# Side-chain replacements in a minibinder against an ANAPC4_WD40 domain

A site built from β-strands and loops poses a mixed chemical problem: a binder must pair with exposed backbone, cover nonpolar side chains and accommodate nearby charges. Here the site belonged to an ANAPC4_WD40 domain-containing protein from Strongyloidea, and the binder had 94 residues. All structures and binding effects came from computation, not experiment.

Target sequence: MEKIFAWSPCSGWLCLASQVQAAVQINFFTHKGARLESVVVQRKGTVSTLAWHPSSVIVIVGWSEGLLTAISPEKNEEITVEEELKSNVKFLLFSDDGKCLWAVLEDGNCNLYSFTTNNSMEKIGQANVGDNPTAFCKRLNL

Starting binder: SEEVELEEFLEVFSEFFDEEVVEAMRELFELLDKLRDGKVSAEEFAEVKRKAEKVAELIEKNHGYEVDVFVRVVDNGDKSRPYIEMTMRPRPRR

Computed backbone of the complex, before any changes:
Amino acid sequence: MEKIFAWSPCSGWLCLASQVQAAVQINFFTHKGARLESVVVQRKGTVSTLAWHPSSVIVIVGWSEGLLTAISPEKNEEITVEEELKSNVKFLLFSDDGKCLWAVLEDGNCNLYSFTTNNSMEKIGQANVGDNPTAFCKRLNL
Amino acid sequence: SEEVELEEFLEVFSEFFDEEVVEAMRELFELLDKLRDGKVSAEEFAEVKRKAEKVAELIEKNHGYEVDVFVRVVDNGDKSRPYIEMTMRPRPRR
Repeated sequence: MEKIFAWSPCSGWLCLASQVQAAVQINFFTHKGARLESVVVQRKGTVSTLAWHPSSVIVIVGWSEGLLTAISPEKNEEITVEEELKSNVKFLLFSDDGKCLWAVLEDGNCNLYSFTTNNSMEKIGQANVGDNPTAFCKRLNL
Repeated sequence: SEEVELEEFLEVFSEFFDEEVVEAMRELFELLDKLRDGKVSAEEFAEVKRKAEKVAELIEKNHGYEVDVFVRVVDNGDKSRPYIEMTMRPRPRR
């Protein structure tokens, strides 16, 4: 069964996405390990990747069905930020300043989104990187 | 208390992974908690990376996953913090 763990760099909170058969459960844990019982995302689908914002307690979740959602666990909020991608979202990467998010798609396209502190995302670019788009995006932040 | 909260997380984790993996995860979690309030030095980041890679190695070895570990430093002006992500996919059977 697929599982994804990621720790927020600013808060130390842990996001755990766990796929069990036809269900996905997304749980959050504080930096001390306490589960946030008020914020449990459970839905049908497949989570393929996630990325924490570098300086806000916000995680972006990439779904194989071509969906991007944003979860603010402190506010117990989940919103859809992109819903008709034509390919699996393989990798998500925030810039260090948190102003941009790259979404790497399985078909080789990379979408660039602007991100604001109001949890607002806007697609501002798209490129086909061709060979090894995940490595390309990882190098942009190193 | 903090020990109780971490044990609650590890109980959940133990539903998926064996005691060897759980213990490695405990060590990683405790290290991350120690480092919460400061800038991460190069030596501290190397320790974080080593412990994260140990967790991933044990998951691969003991549970038959392919684990992709992404570890980097996020430096956004005032802080330098470790970012850690692990993605586990079932290894194709052979």

The binder's second strand paired with target Lys3, Phe5 and Trp7, flanked by its first strand and two helices. Each mutant was made from, and compared with, the best design so far, called the reference.

## Asp33 to Ser

Binder Asp33, in the second helix, formed a salt bridge with target Lys32. In simulations, the Ser mutant was predicted to bind far less favorably than the reference. It had no reliable placement, plausibly because short, neutral serine could not pair with the lysine's charge.

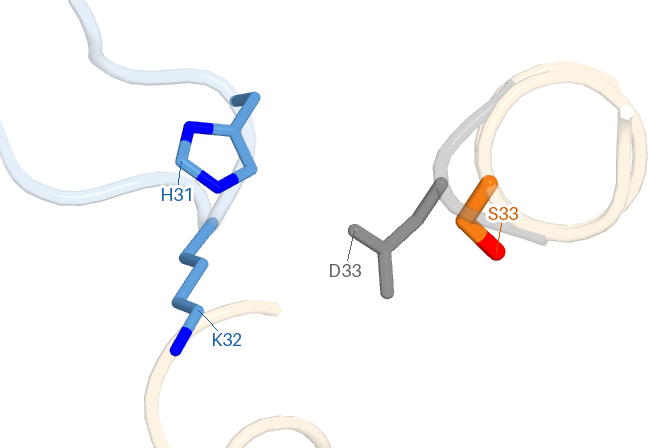
Asp33 to Ser beside target His31 and Lys32, with the old side chain gray, the new one orange and target residues blue. Dashes in these pictures mark polar contacts in a single prediction; the text follows the consensus of the predictions, so the two can differ.

## Arg72 to Gln

Binder Arg72, in the first strand, lay against target Leu93, hydrogen-bonded to the Phe94 backbone and formed a salt bridge with Asp96. For predicted binding, Gln was very harmful. The complex became uncertain, probably reflecting the lost charge and reach.

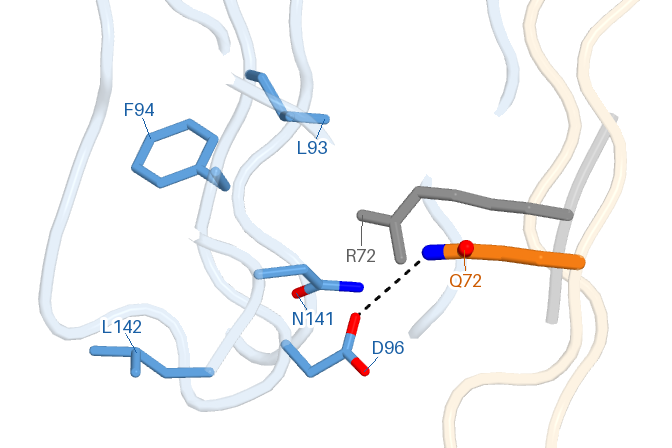
Arg72 to Gln near target Leu93, Phe94 and Asp96.

## Pro82 to His

Binder Pro82, in the second strand, only grazed target Pro9. Modelled binding was severely impaired with His, and no dependable pose emerged. So slight a contact did not explain this; proline may have shaped the strand.

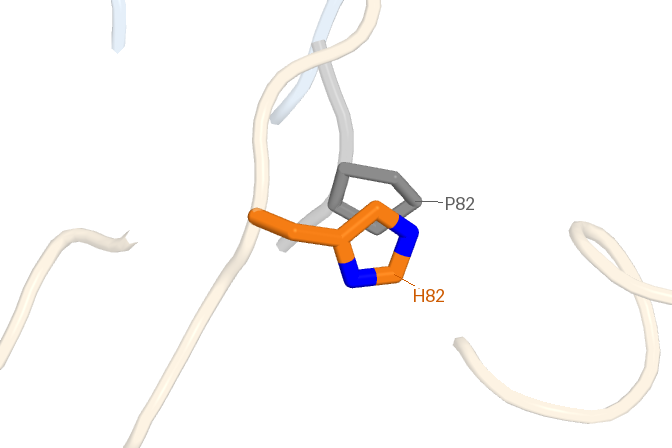
Pro82 to His, with no target residue close enough to draw.

## Glu8 to Asp and Arg89 to Lys

Binder Glu8, in the first helix, had no stable target contact, while Arg89, in the second strand, rested against target Glu2. The mutant was predicted to bind more favorably and became the reference. Asp8 lay against target Arg35 and hydrogen-bonded to its backbone, whereas Lys89 only brushed Glu2. The shorter acid may have fitted that loop better, but neither replacement was tested alone.

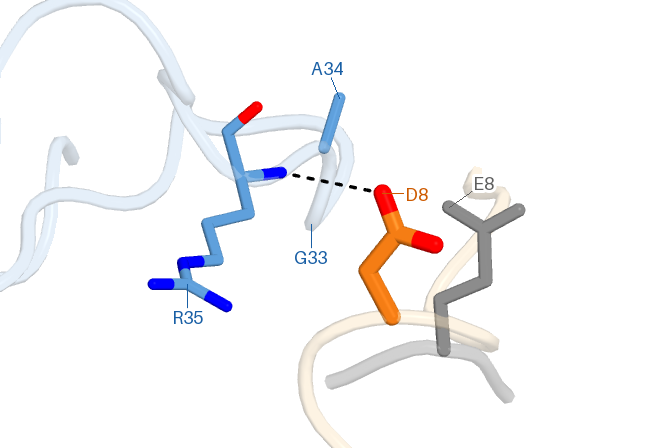
Glu8 to Asp near target Gly33, Ala34 and Arg35.

## Phe9 to Ala, Phe13 to Ile and Phe70 to Val

In the first helix, binder Phe9 contacted target Leu14 and Phe29, and binder Phe13 contacted target Phe5. Binder Phe70, in the first strand, covered target Phe91 and Leu93. Together, the replacements were predicted to be very harmful. Ala9 met target Gly33, Ile13 scarcely reached Leu14, Val70 had no lasting contact, and binder Arg72 lost its backbone hydrogen bond. Removing three rings probably sacrificed too much nonpolar packing.

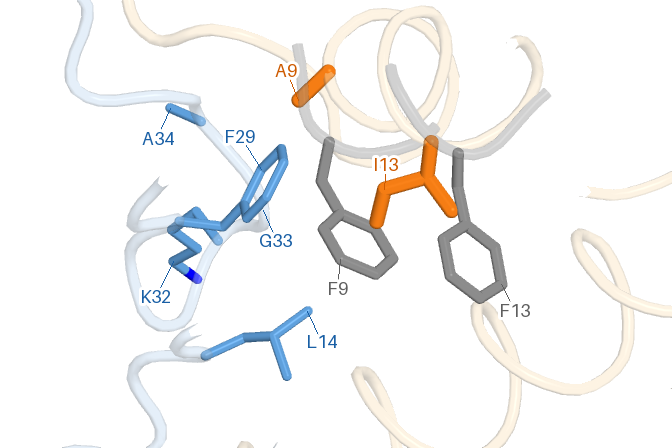
Phe9 to Ala and Phe13 to Ile near target Leu14, Phe29 and Gly33, with the old binder laid onto the new pose.

## Glu3 to Ala

Binder Glu3, in the N-terminal loop, made no persistent target contact. Computed binding was essentially unchanged with Ala, and the reference stood. Ala3 also stayed clear of the target, likely explaining the tolerance, although binder Glu5 gained contact with target Ala34.

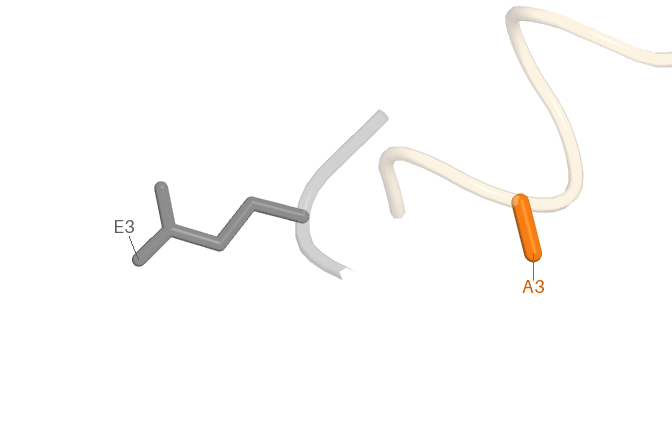
Glu3 to Ala, with the old binder laid onto the new pose and no target residue close enough to draw.

## Val4 to Thr, Glu5 to Asn and Met86 to Lys

Binder Val4 touched target Lys32, and binder Glu5 skimmed target Lys32 to Ala34. Binder Met86, in the second strand, paired backbones with target Phe5 and lay against its ring. In simulations, this mutant was predicted to bind far less favorably and could not be placed reliably. A charge beside that ring may have been costly, though the loop replacements could have contributed.

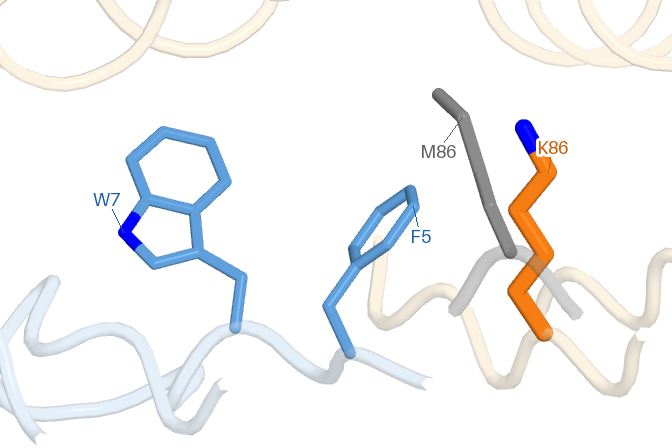
Met86 to Lys near target Phe5 and Trp7.

## Arg72 to Lys and Met86 to Asn

Binder Arg72 engaged target Leu93, Phe94 and Asp96, while binder Met86 covered target Phe5. The pair proved very harmful to predicted binding, leaving the pose unresolved. Lysine kept the charge but lacked arginine's multiple hydrogen-bonding nitrogens, and asparagine put a polar group beside an aromatic ring. Either could have been responsible.

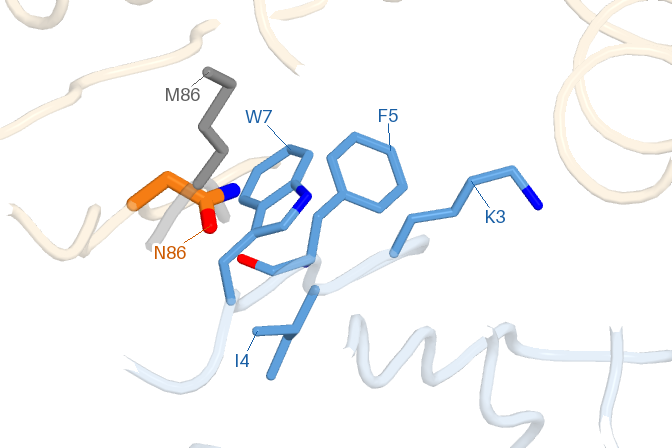
Met86 to Asn near target Phe5 and Trp7, with the mutant laid onto the earlier pose.

## Arg72 to Thr

Binder Arg72 reached target Leu93, Phe94 and Asp96. Modelled binding was greatly impaired with Thr. Thr72 held no target contact, and binder Asp75 lost its hydrogen bond to target Asp96; a new bond from binder Tyr65 to target Lys3 did not compensate. As with Gln, the position apparently needed arginine's length and charge.

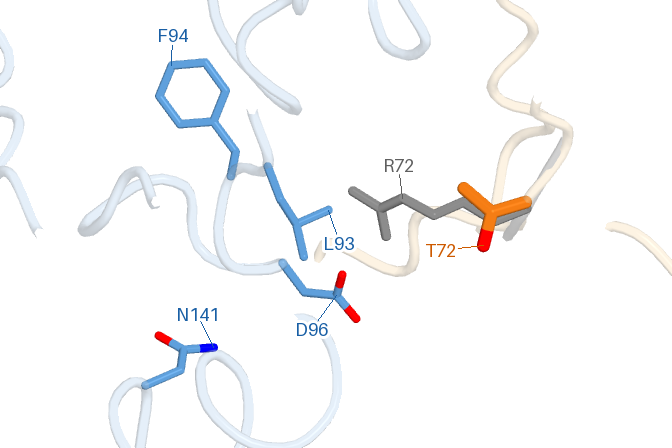
Arg72 to Thr near target Leu93, Phe94 and Asp96.

## Glu5 to Ser and Met88 to Arg

Binder Glu5 lightly touched target Lys32 to Ala34. Binder Met88, in the second strand, paired backbones with target Lys3 and contacted Lys3 and Phe5. The mutant was computed to bind far less favorably. Ser5 met target Ala34, while Arg88 turned to target Met1 and Glu2 and lost the pairing. Binder Phe9, Phe13 and Phe70 each lost a nonpolar partner. Despite some new helix contacts, the interface seemed to have slipped, perhaps because of the arginine.

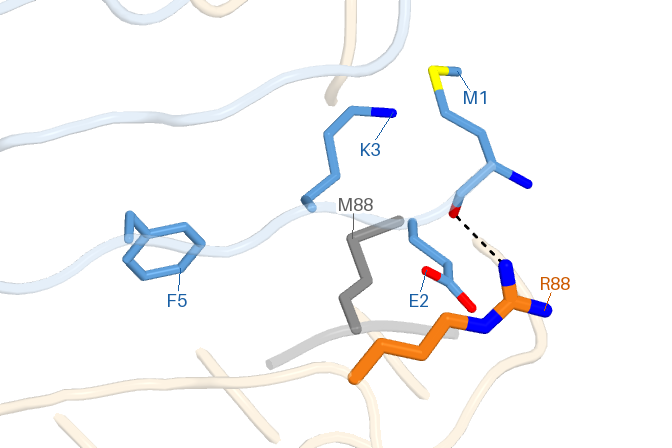
Met88 to Arg near target Met1, Glu2, Lys3 and Phe5.

## Met88 to Val

Binder Met88 lay against target Lys3 and Phe5. For predicted binding, Val was beneficial, and this mutant became the reference. Val88 kept the backbone bond to Lys3 with less side-chain contact, and binder Glu5 gained contact with target Ala34. Valine's β-branching favors strands and may have steadied the pairing.

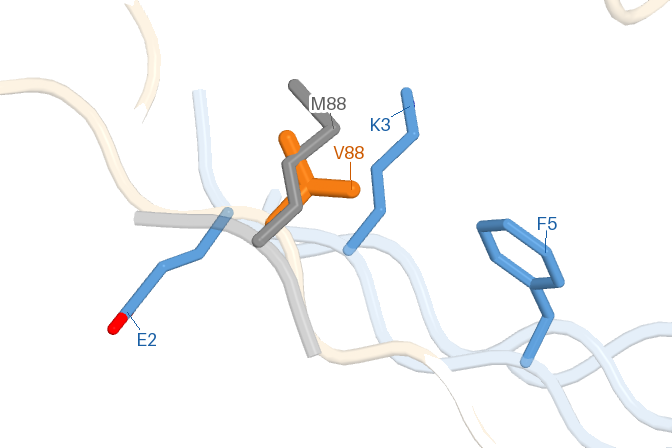
Met88 to Val near target Glu2, Lys3 and Phe5.

## Val74 to Ser, Glu85 to Met and Val88 to Asp

Binder Val74, in the first strand, contacted target Pro9 and Asp96. In the second strand, Glu85 contacted target Ile4 and Ala6, and Val88 paired with target Lys3. Computed binding was severely impaired, with no trustworthy pose. Aspartate suits strands poorly and serine offers little nonpolar surface, but the effects could not be separated.

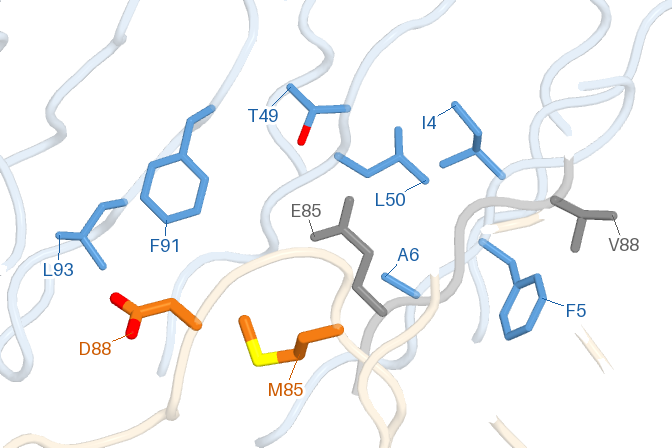
Glu85 to Met and Val88 to Asp near target Ile4, Phe5 and Ala6.

## Tyr65 to Met and Met86 to Arg

Binder Tyr65, in a loop, had no stable target contact in the reference, whereas binder Met86 lay on target Phe5. In simulations, the mutant was predicted to bind far less favorably and found no clear position. This again suggested that position 86 tolerated polar groups poorly, although it was never changed alone.

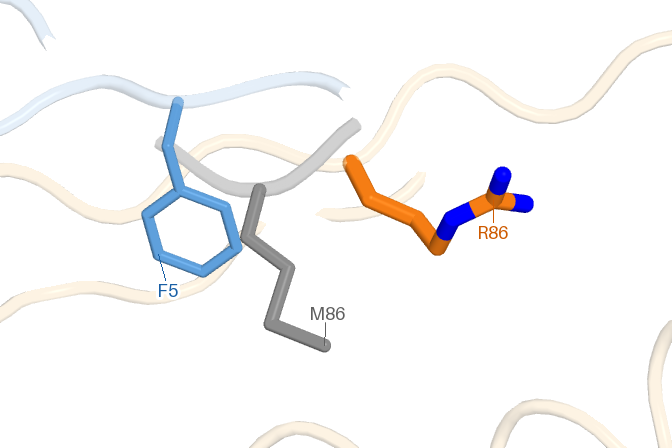
Met86 to Arg beside target Phe5.

## Tyr65 to Glu and Phe70 to Val

Binder Tyr65 lacked a lasting target partner, and binder Phe70 contacted target Phe91, Leu93 and Lys138. The combination was predicted to be very harmful, and the arrangement was uncertain. Valine was probably too short for this patch, though losing Tyr65 might have disturbed the binder itself.

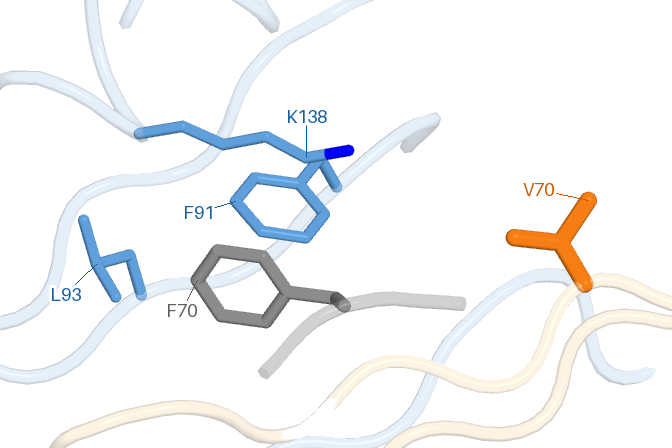
Phe70 to Val near target Phe91, Leu93 and Lys138, with the mutant laid onto the earlier pose.

## Tyr83 to Phe

Binder Tyr83, in the second strand, contacted target Pro9 and Trp52 and hydrogen-bonded to the Trp52 backbone. Modelled binding was greatly impaired with Phe. The ring kept both contacts but lost the hydrogen bond, and a new bond from binder Glu85 to target Thr49 did not compensate. The hydroxyl therefore appeared to be an anchor.

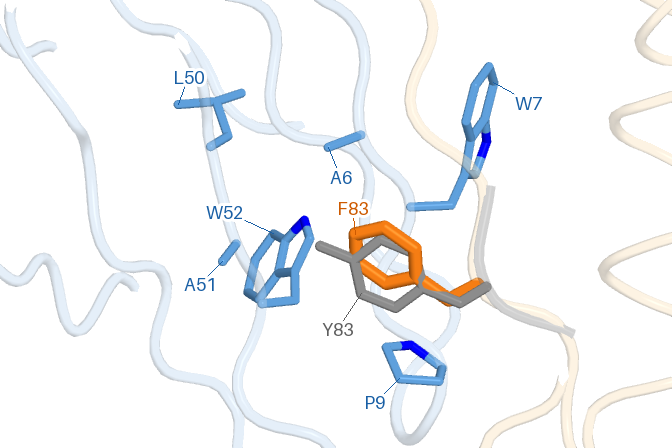
Tyr83 to Phe near target Pro9 and Trp52.

## Phe9 to Ala, Phe70 to Arg and Glu85 to Lys

Binder Phe9 contacted target Leu14, Phe29 and Gly33; Phe70 contacted target Phe91, Leu93 and Lys138; and Glu85 contacted target Ile4 and Ala6. The mutant was predicted to bind more favorably and became the reference.

Lys85 kept those contacts and added hydrogen bonds to target Thr49 and the Leu50 backbone. Arg70 retained only target Phe91. Ala9 kept target Phe29 and its backbone bond to Gly33, while binder Phe13 took over target Leu14. Binder Glu5 and Asp8 gained contacts, and binder Met25 and Phe29 lost some. Lysine's long hydrogen-bond donor was a plausible but unisolated cause. Ala9 had also appeared in a much poorer mutant, so its effect remained unclear.

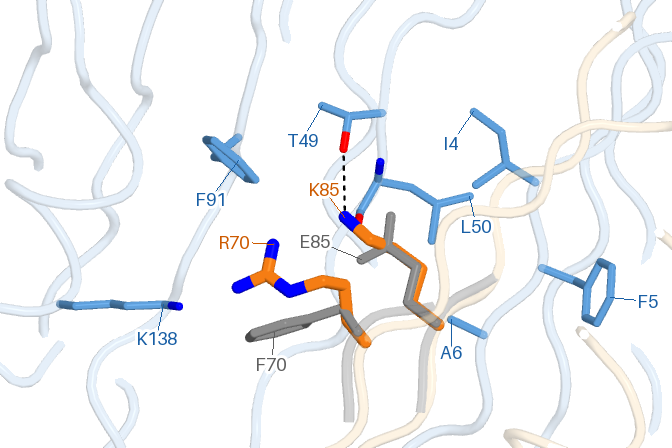
Glu85 to Lys and Phe70 to Arg near target Ile4, Ala6, Thr49, Leu50 and Phe91.

## Leu32 to Glu and Val74 to Ala

Binder Leu32, in the second helix, lay against target Trp7, and binder Val74 contacted target Pro9, Pro54 and Asp96. For predicted binding, the pair was very harmful, and no convincing pose remained. A charge beside tryptophan and less coverage of the prolines were both plausible causes.

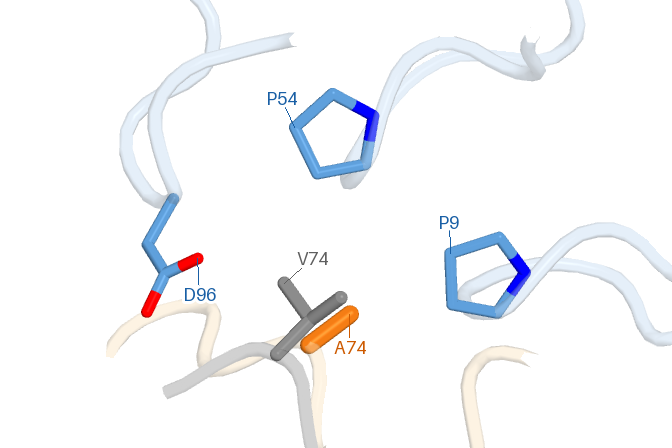
Val74 to Ala near target Pro9, Pro54 and Asp96, with the mutant laid onto the earlier pose.

## What the target favored

The best design carried Glu8 to Asp, Phe9 to Ala, Phe70 to Arg, Glu85 to Lys, Met88 to Val and Arg89 to Lys. It had a confidently modelled interface and far better predicted binding than the start.

Final binder: SEEVELEDALEVFSEFFDEEVVEAMRELFELLDKLRDGKVSAEEFAEVKRKAEKVAELIEKNHGYEVDVRVRVVDNGDKSRPYIKMTVKPRPRR

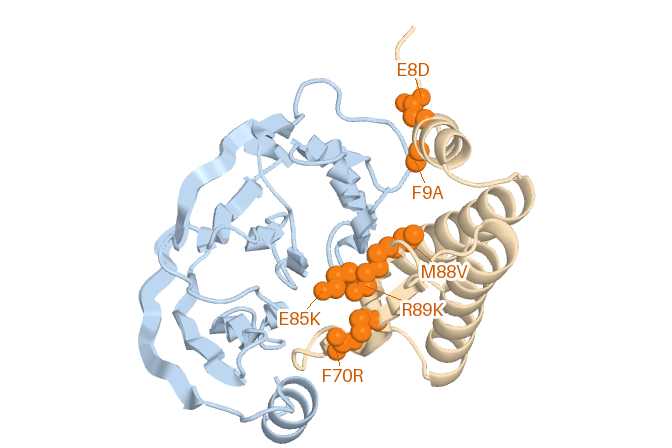
The final complex, with the target pale blue, the binder pale orange and changed side chains as orange spheres.

The predictions favored backbone pairing of binder positions 84, 86 and 88 with target Trp7, Phe5 and Lys3, with valine at 88. Single replacements also supported keeping binder Asp33 against target Lys32, Arg72 against target Asp96, the Tyr83 hydroxyl against the target Trp52 backbone, and Pro82.

Combined replacements pointed less firmly to nonpolar side chains at binder positions 13, 32, 74 and 86, a short acid at 8, a large side chain at 70 and lysine at 85. The changes to avoid were those that removed the polar anchors, stripped several aromatic rings at once, or placed charged or polar groups against target Phe5 and Trp7.